Researcher: Which surface of the target, a YlxR domain-containing protein, does this nanobody cover?

The target sequence is: MKTKKVPMRMCLSCRTMKPKKDLIRIVLSQDNKVLMDLTGKKNGRGAYICDDLECFLKAKKSRNIERTFSVVNDDIIYNDLEEYINRKR

The starting nanobody is: QVQLQESGGGLVQPGGSLRLSCAASGFTFSSHFMSWVRQAPGEGREWVSVIDDDGDIKYYVDSVKGRFTIARDNVKNTLYLLMDSLKSDDTAVYYCAKRVKIGRGRTKDYWGQGTQVTVSS

Predicted starting complex, target first:
């Protein structure tokens, strides 16, 4: 049996470990702005959320992104996440 | 096993109303978020509305806000979508959907067969 190690990260909403490629990375920039990082190349402290509306809605209700990064009132990241997650596929 | 069965679709004129129902079985309905998803011919799926397990959180895509109302009955294990002021752009197959965690961080979406909503003059 072959075992392959895949980078795993925890979704900040559902707290489920998933392959990093299946999550949306969000980062705190040097300017204290929280941004989506779709390439994985942005510098800064990162957190991860599932690409799904349930995890997004839980995050929005609890403001857990603001808690995670110790920032206040970051509606821009929630609007950006909503638009990305609700894209037609 | 999870079963979802949509009903209540039909042909209506613009400005009309429909009430969709989804009968759910095979899982603990009251413990799960539920969704309505629609798909027009040749287009991708669009999450129209989402409701949390107790009905406290409701989401609507912008194109239906103020016209559609999602509701659930956790005693009857039934999901509803009340659609008012229907427009031709609402024409689609509407699916009741749920997401299930299947272990090791994976999820699976379950859908019913869908119910056709057609809005035309």

Modeller: The modelled site spans a helical face and neighbouring strands and loops, though the starting nanobody has no reliable placement. Every structure and outcome here is computed, and none is measured. Numbering runs sequentially along each chain, without an antibody scheme, and swapped residues are always the binder's.

Researcher: What consequence does serine in place of Asp54, in CDR2, have for binding?

Modeller: Essentially none is predicted, so the starting design stays. Neither version settles into a pose from which contacts can be read.

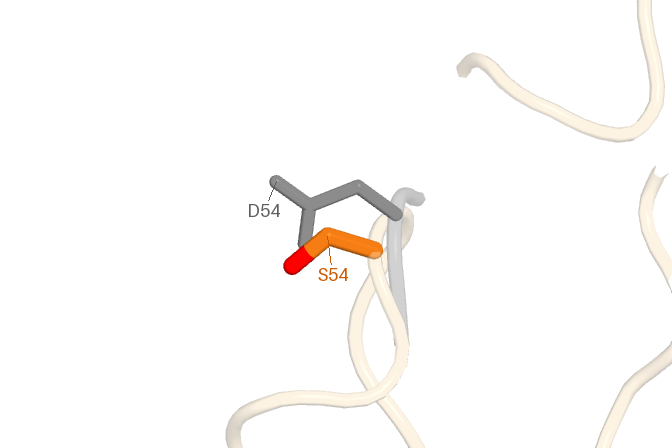
Serine in place of Asp54, with no target residue near enough to draw; close-ups show old side chains gray, new ones orange and target residues blue. In every panel, a dashed line is a polar contact in that particular model; only those that persist from model to model count as bonds in the text.

Researcher: With threonine in place of Val50 in CDR2 and asparagine in place of Gly105 in CDR3, how does the variant compare with the start?

Modeller: It is predicted to bind worse. Its placement is still uncertain, so contacts offer no explanation.

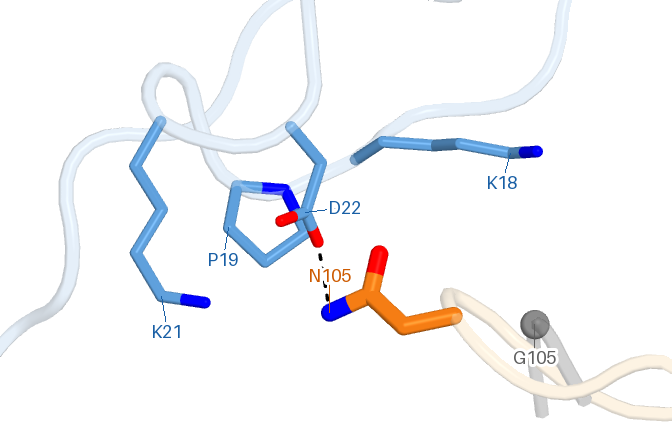
Asparagine in place of Gly105, with the old binder laid onto the new pose, near target Lys18, Pro19, Lys21 and Asp22.

Researcher: Your verdict on arginine in place of Tyr59 in CDR2, with tyrosine in place of Gly105?

Modeller: Beneficial, by prediction, and this becomes the best design so far. A definite pose appears. Arg59 lies against target Leu57 and forms a salt bridge with target Glu82, despite the like charge of target Lys60 nearby. Tyr105 rests on target Met8 and Met17, whose flexible, nonpolar side chains suit an aromatic ring. Either swap, or both, may anchor the binder.

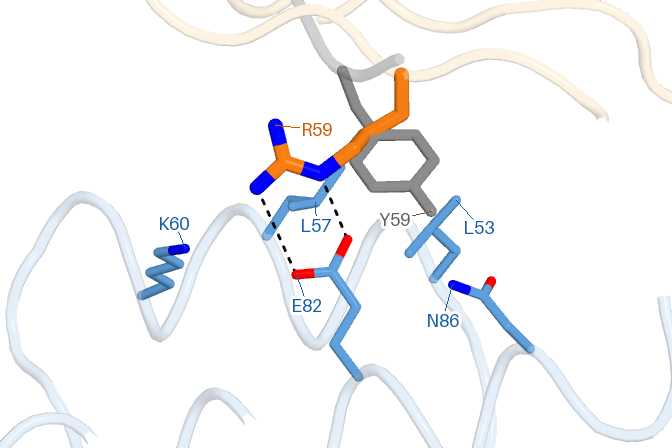
Arginine in place of Tyr59, near target Leu57, Lys60 and Glu82.

Researcher: In CDR3, Arg99 forms a salt bridge with target Asp52. How is the favourability of binding affected by glutamine in its place, with tyrosine back in place of Arg59?

Modeller: Computed favourability drops sharply, and the pose becomes uncertain. Each swap removes a positive charge paired with a target carboxylate, a likely cause, though their shares cannot be separated.

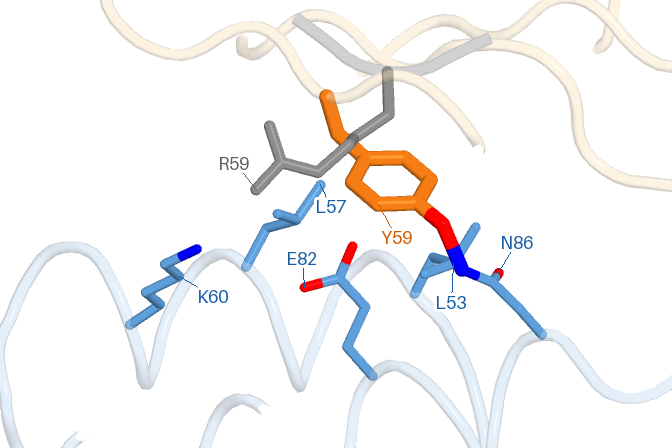
Tyrosine in place of Arg59, near target Leu57, Lys60 and Glu82.

Researcher: Asp56 in CDR2 only grazes target Lys61. What does asparagine in its place do, alongside tyrosine in place of Arg99?

Modeller: The pair greatly weakens predicted binding, leaving no dependable pose. Losing the bridge to target Asp52 is a plausible reason, but neutralising Asp56 may contribute.

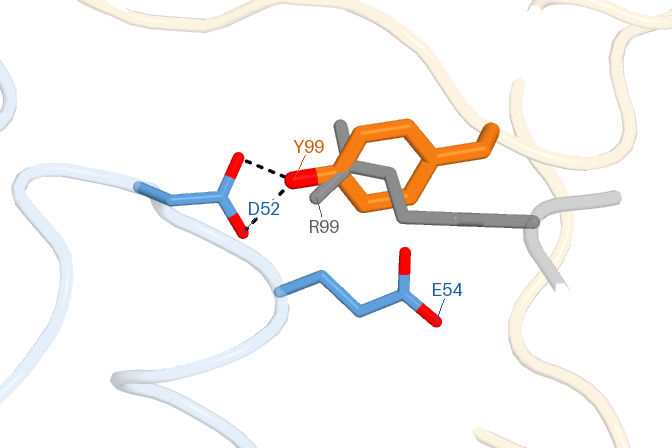
Tyrosine in place of Arg99, near target Asp52 and Glu54.

Researcher: Lys101 in CDR3 hydrogen-bonds to the backbone of target Arg15. Is serine in its place positive, negative or null for affinity?

Modeller: Negative, the prediction says. Serine merely brushes target Cys14 and Thr16, and is probably too short to make lysine's hydrogen bond.

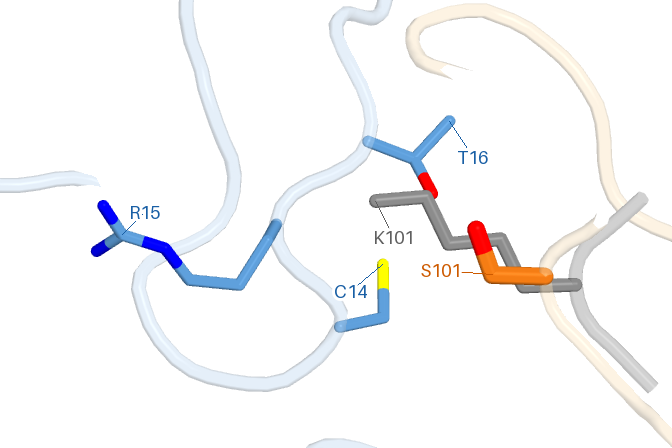
Serine in place of Lys101, near target Cys14, Arg15 and Thr16.

Researcher: Ile57 in CDR2 sits against target Leu57 and Lys61. What follows from phenylalanine in its place, plus tyrosine in place of Arg59, the partner of target Glu82?

Modeller: Modelled binding becomes much weaker, with no clear pose. The lost salt bridge, the bulkier ring at binder position 57, or both could be responsible.

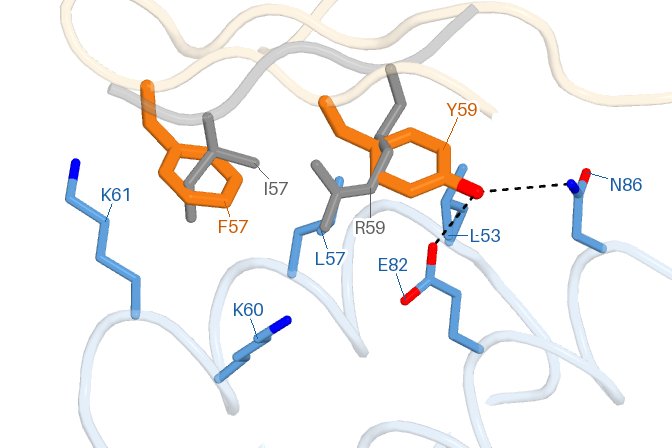
Tyrosine in place of Arg59 and phenylalanine in place of Ile57, near target Leu57, Lys61 and Glu82.

Researcher: Phe33 in CDR1 lies across target Glu54, Leu57 and Lys58, while Val50 just reaches target Leu53 and Leu57. How does a variant with isoleucine in place of Phe33 and threonine in place of Val50 compare?

Modeller: It is expected to bind far worse than the best design so far, and cannot be placed reliably. Isoleucine lacks the ring's broad face, and threonine brings a hydroxyl toward leucines; either might spoil the packing.

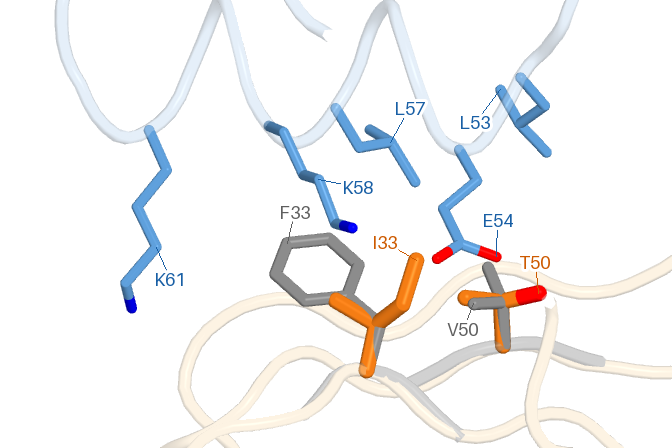
Isoleucine in place of Phe33 and threonine in place of Val50, laid onto the earlier pose near target Leu53, Glu54, Leu57 and Lys58.

Researcher: And the verdict on phenylalanine in place of Ile57 alone, beside target Leu57 and Lys61?

Modeller: Strongly detrimental in the prediction. The pose is lost even with Arg59 present, suggesting that the ring fits poorly in isoleucine's space.

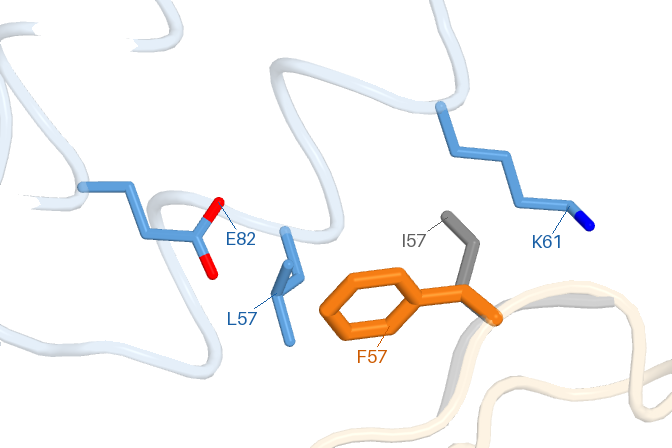
Phenylalanine in place of Ile57, laid onto the earlier pose near target Leu57, Lys61 and Glu82.

Researcher: In CDR3, Arg104 leans on target Met17, their backbones hydrogen-bonded, and Thr107 skims target Thr16. How does favourability respond to lysine in place of Arg104 and valine in place of Thr107?

Modeller: It is about unaffected, as computed, and neither swap is kept. The same contacts persist, probably because lysine keeps a long side chain against target Met17 and binder position 107 is peripheral.

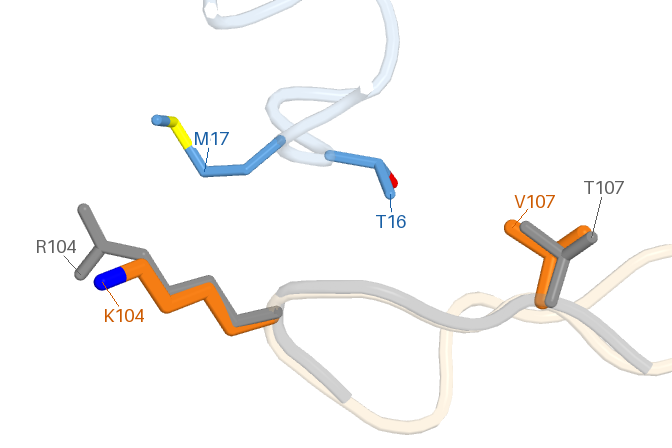
Lysine in place of Arg104 and valine in place of Thr107, near target Thr16 and Met17.

Researcher: What do leucine in place of Ile57, on the target's helical face, and valine in place of Lys101, at target Arg15, do to binding?

Modeller: They weaken predicted binding, and the placement becomes doubtful. Valine's side chain cannot donate a hydrogen bond, and leucine branches differently from isoleucine; either could matter.

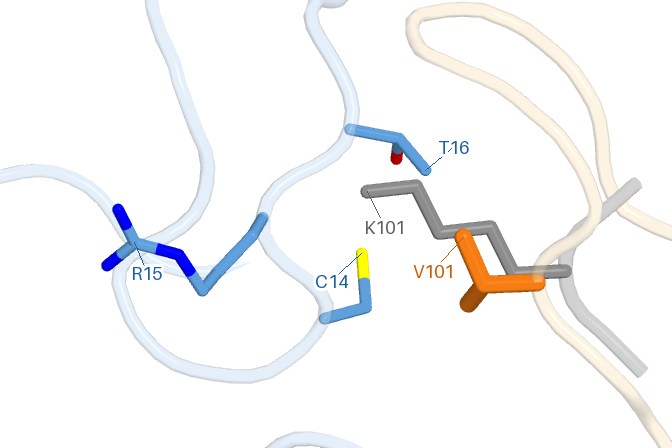
Valine in place of Lys101, near target Cys14, Arg15 and Thr16.

Researcher: Asp54 now forms a salt bridge with target Lys61. How do you rate glutamate in its place?

Modeller: Most likely null for predicted affinity, so aspartate stays. The longer acid keeps the bridge. Another appears between binder Asp62 and target Arg89, without evident benefit.

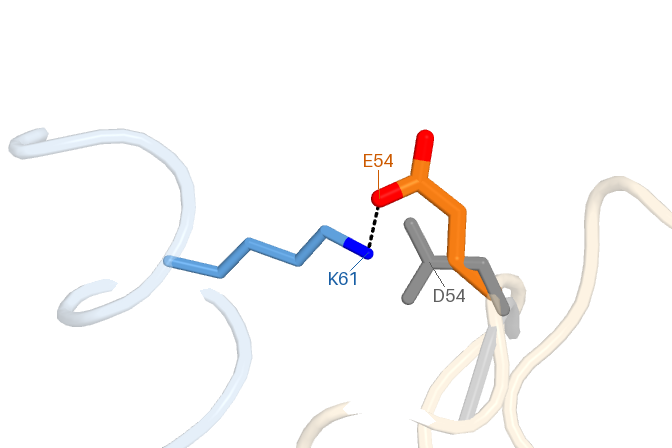
Glutamate in place of Asp54, near target Lys61.

Researcher: What is the consequence of glutamine in place of Lys101 and glycine in place of Tyr105, where the binder meets target Arg15, Met8 and Met17?

Modeller: Computed binding becomes much weaker, without a trustworthy pose. Glycine leaves no side chain to cover the methionines, and glutamine removes a charge, so both may loosen CDR3.

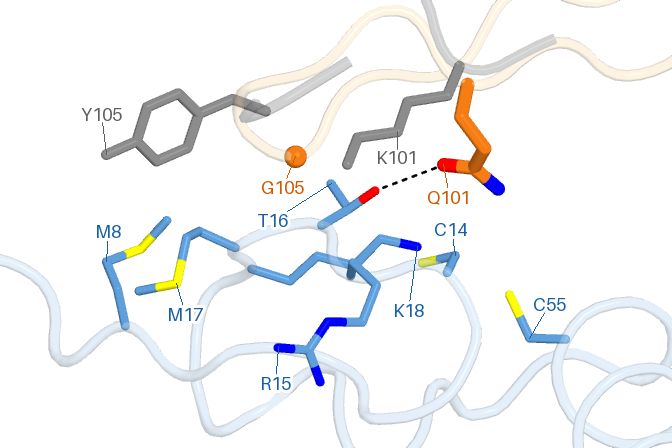
Glutamine in place of Lys101 and glycine in place of Tyr105, near target Met8, Arg15 and Met17.

Researcher: With only histidine in place of Arg99, the partner of target Asp52, how does the binder compare?

Modeller: It is predicted to bind far worse, and its position is unresolved. Histidine is shorter and mostly neutral, which suggests this site needs a positive charge with reach.

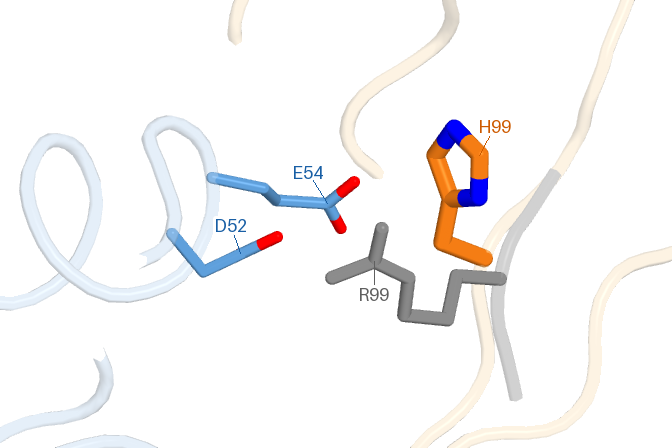
Histidine in place of Arg99, laid onto the earlier pose near target Asp52 and Glu54.

Researcher: Your verdict on lysine in place of that same Arg99, with isoleucine in place of Val50, which lightly contacts target Leu53 and Leu57?

Modeller: Highly beneficial, as modelled, and both swaps enter the best design so far. Lys99 keeps the bridge to target Asp52, while Ile50 presses against target Glu54 and Leu57. Its extra carbon may fill a gap, but neither swap is tested alone.

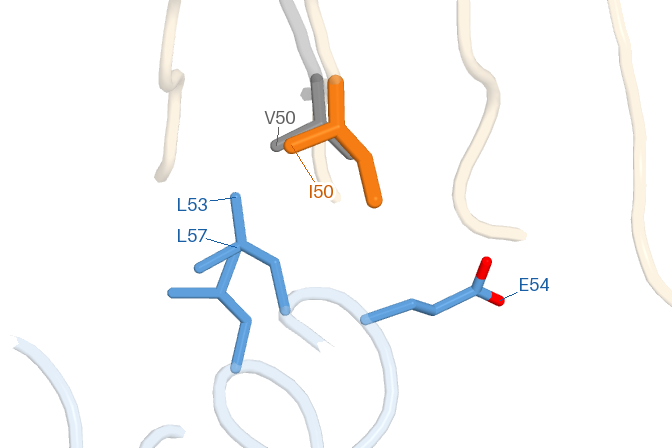
Isoleucine in place of Val50, near target Leu53, Glu54 and Leu57.

Researcher: Lys101 and Arg104 still bond to the target backbone at Arg15 and Met17. How is favourability affected by glutamine in place of Lys101 and phenylalanine in place of Arg104?

Modeller: It goes down in the prediction. Gln101 only grazes target Cys14 and Arg15, and Phe104 hardly reaches target Arg15. Both hydrogen bonds disappear, along with Arg104's packing, which probably explains the decline.

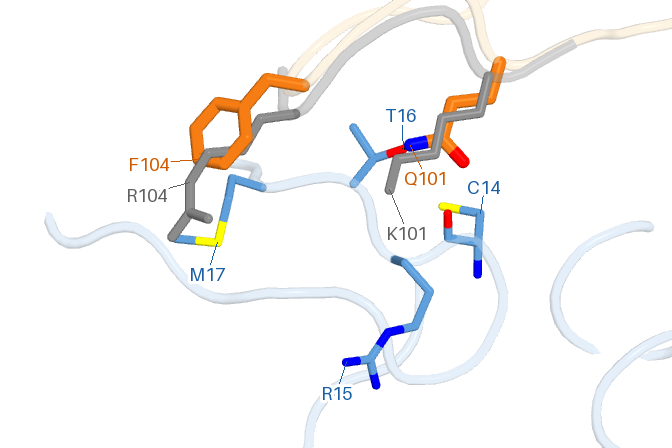
Phenylalanine in place of Arg104 and glutamine in place of Lys101, near target Cys14, Arg15 and Met17.

Researcher: Arg106 in CDR3 brushes target Thr16. What does leucine in its place do, together with leucine in place of the hydrogen-bonding Lys101?

Modeller: The pair severely weakens modelled binding. Leu106 still brushes target Thr16, and Leu101 makes only faint contact with target Cys14 and Thr16. The lost hydrogen bond and two lost charges may all contribute.

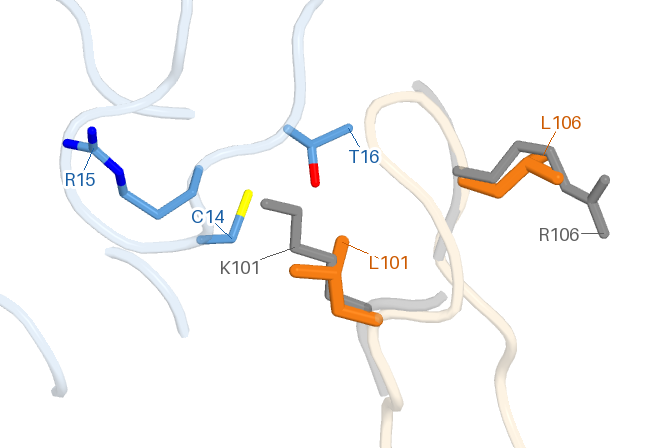
Leucines in place of Lys101 and Arg106, near target Cys14, Arg15 and Thr16.

Researcher: Val100 in CDR3 has no lasting contact with the target. How do you rate serine in its place?

Modeller: Positive for predicted affinity, and the swap is carried forward. Serine makes no consistent contact either, so the contacts do not explain the gain.

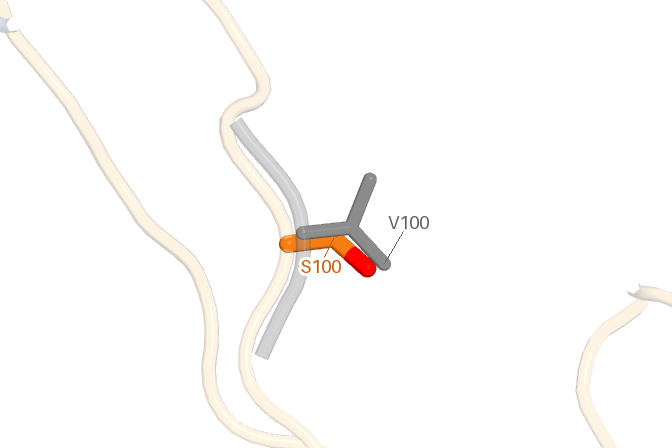
Serine in place of Val100, with no target residue near enough to draw.

Researcher: The binder's own Asp52, in CDR2, forms a salt bridge with target Lys61. What consequence does tyrosine in its place have?

Modeller: Predicted binding becomes far weaker, and no convincing pose remains. Tyrosine removes the charge pairing and may also crowd the site.

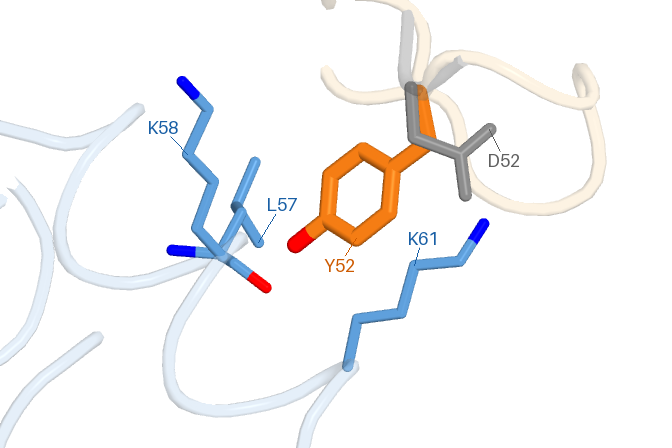
Tyrosine in place of binder Asp52, laid onto the earlier pose near target Leu57, Lys58 and Lys61.

Researcher: Which design is best overall?

Modeller: The one with isoleucine in place of Val50, arginine in place of Tyr59, lysine in place of Arg99, serine in place of Val100 and tyrosine in place of Gly105. It is predicted to bind far better than the start, with a confidently modelled interface.

Its sequence is: QVQLQESGGGLVQPGGSLRLSCAASGFTFSSHFMSWVRQAPGEGREWVSIIDDDGDIKRYVDSVKGRFTIARDNVKNTLYLLMDSLKSDDTAVYYCAKKSKIGRYRTKDYWGQGTQVTVSS

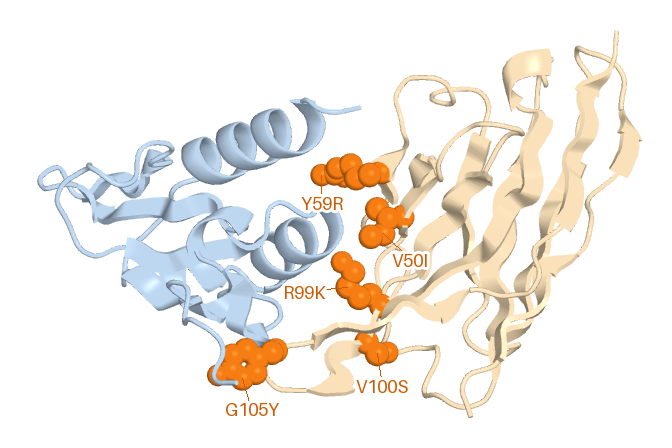
The final complex, with the target pale blue, the binder pale orange and side chains that differ from the start as orange spheres.

Researcher: What does this target want from a binder?

Modeller: On the helical face, around target Leu53, Glu54 and Leu57, the predictions favour nonpolar packing from binder Phe33, Ile50, Ile57 and framework Trp47. Around that they favour complementary charges: binder Asp52, Asp53 and Asp54 toward target Lys61, binder Arg59 toward target Glu82, and a long, positive side chain at binder position 99 toward target Asp52.

Along the strands, they favour binder Lys101 and Arg104 bonding to the target backbone, and binder Tyr105 covering target Met8 and Met17. Binder Ser100 is preferred to valine for reasons that remain unclear.

Within the binder, glutamate at 54 and lysine at 104 appear tolerated. The predictions argue against aromatic rings at 52 or 57 and against giving up the positive side chains at 99 or 101. Losing Phe33, Arg59 or Tyr105, or putting threonine at 50, also looks unfavourable, though that evidence comes only from paired swaps.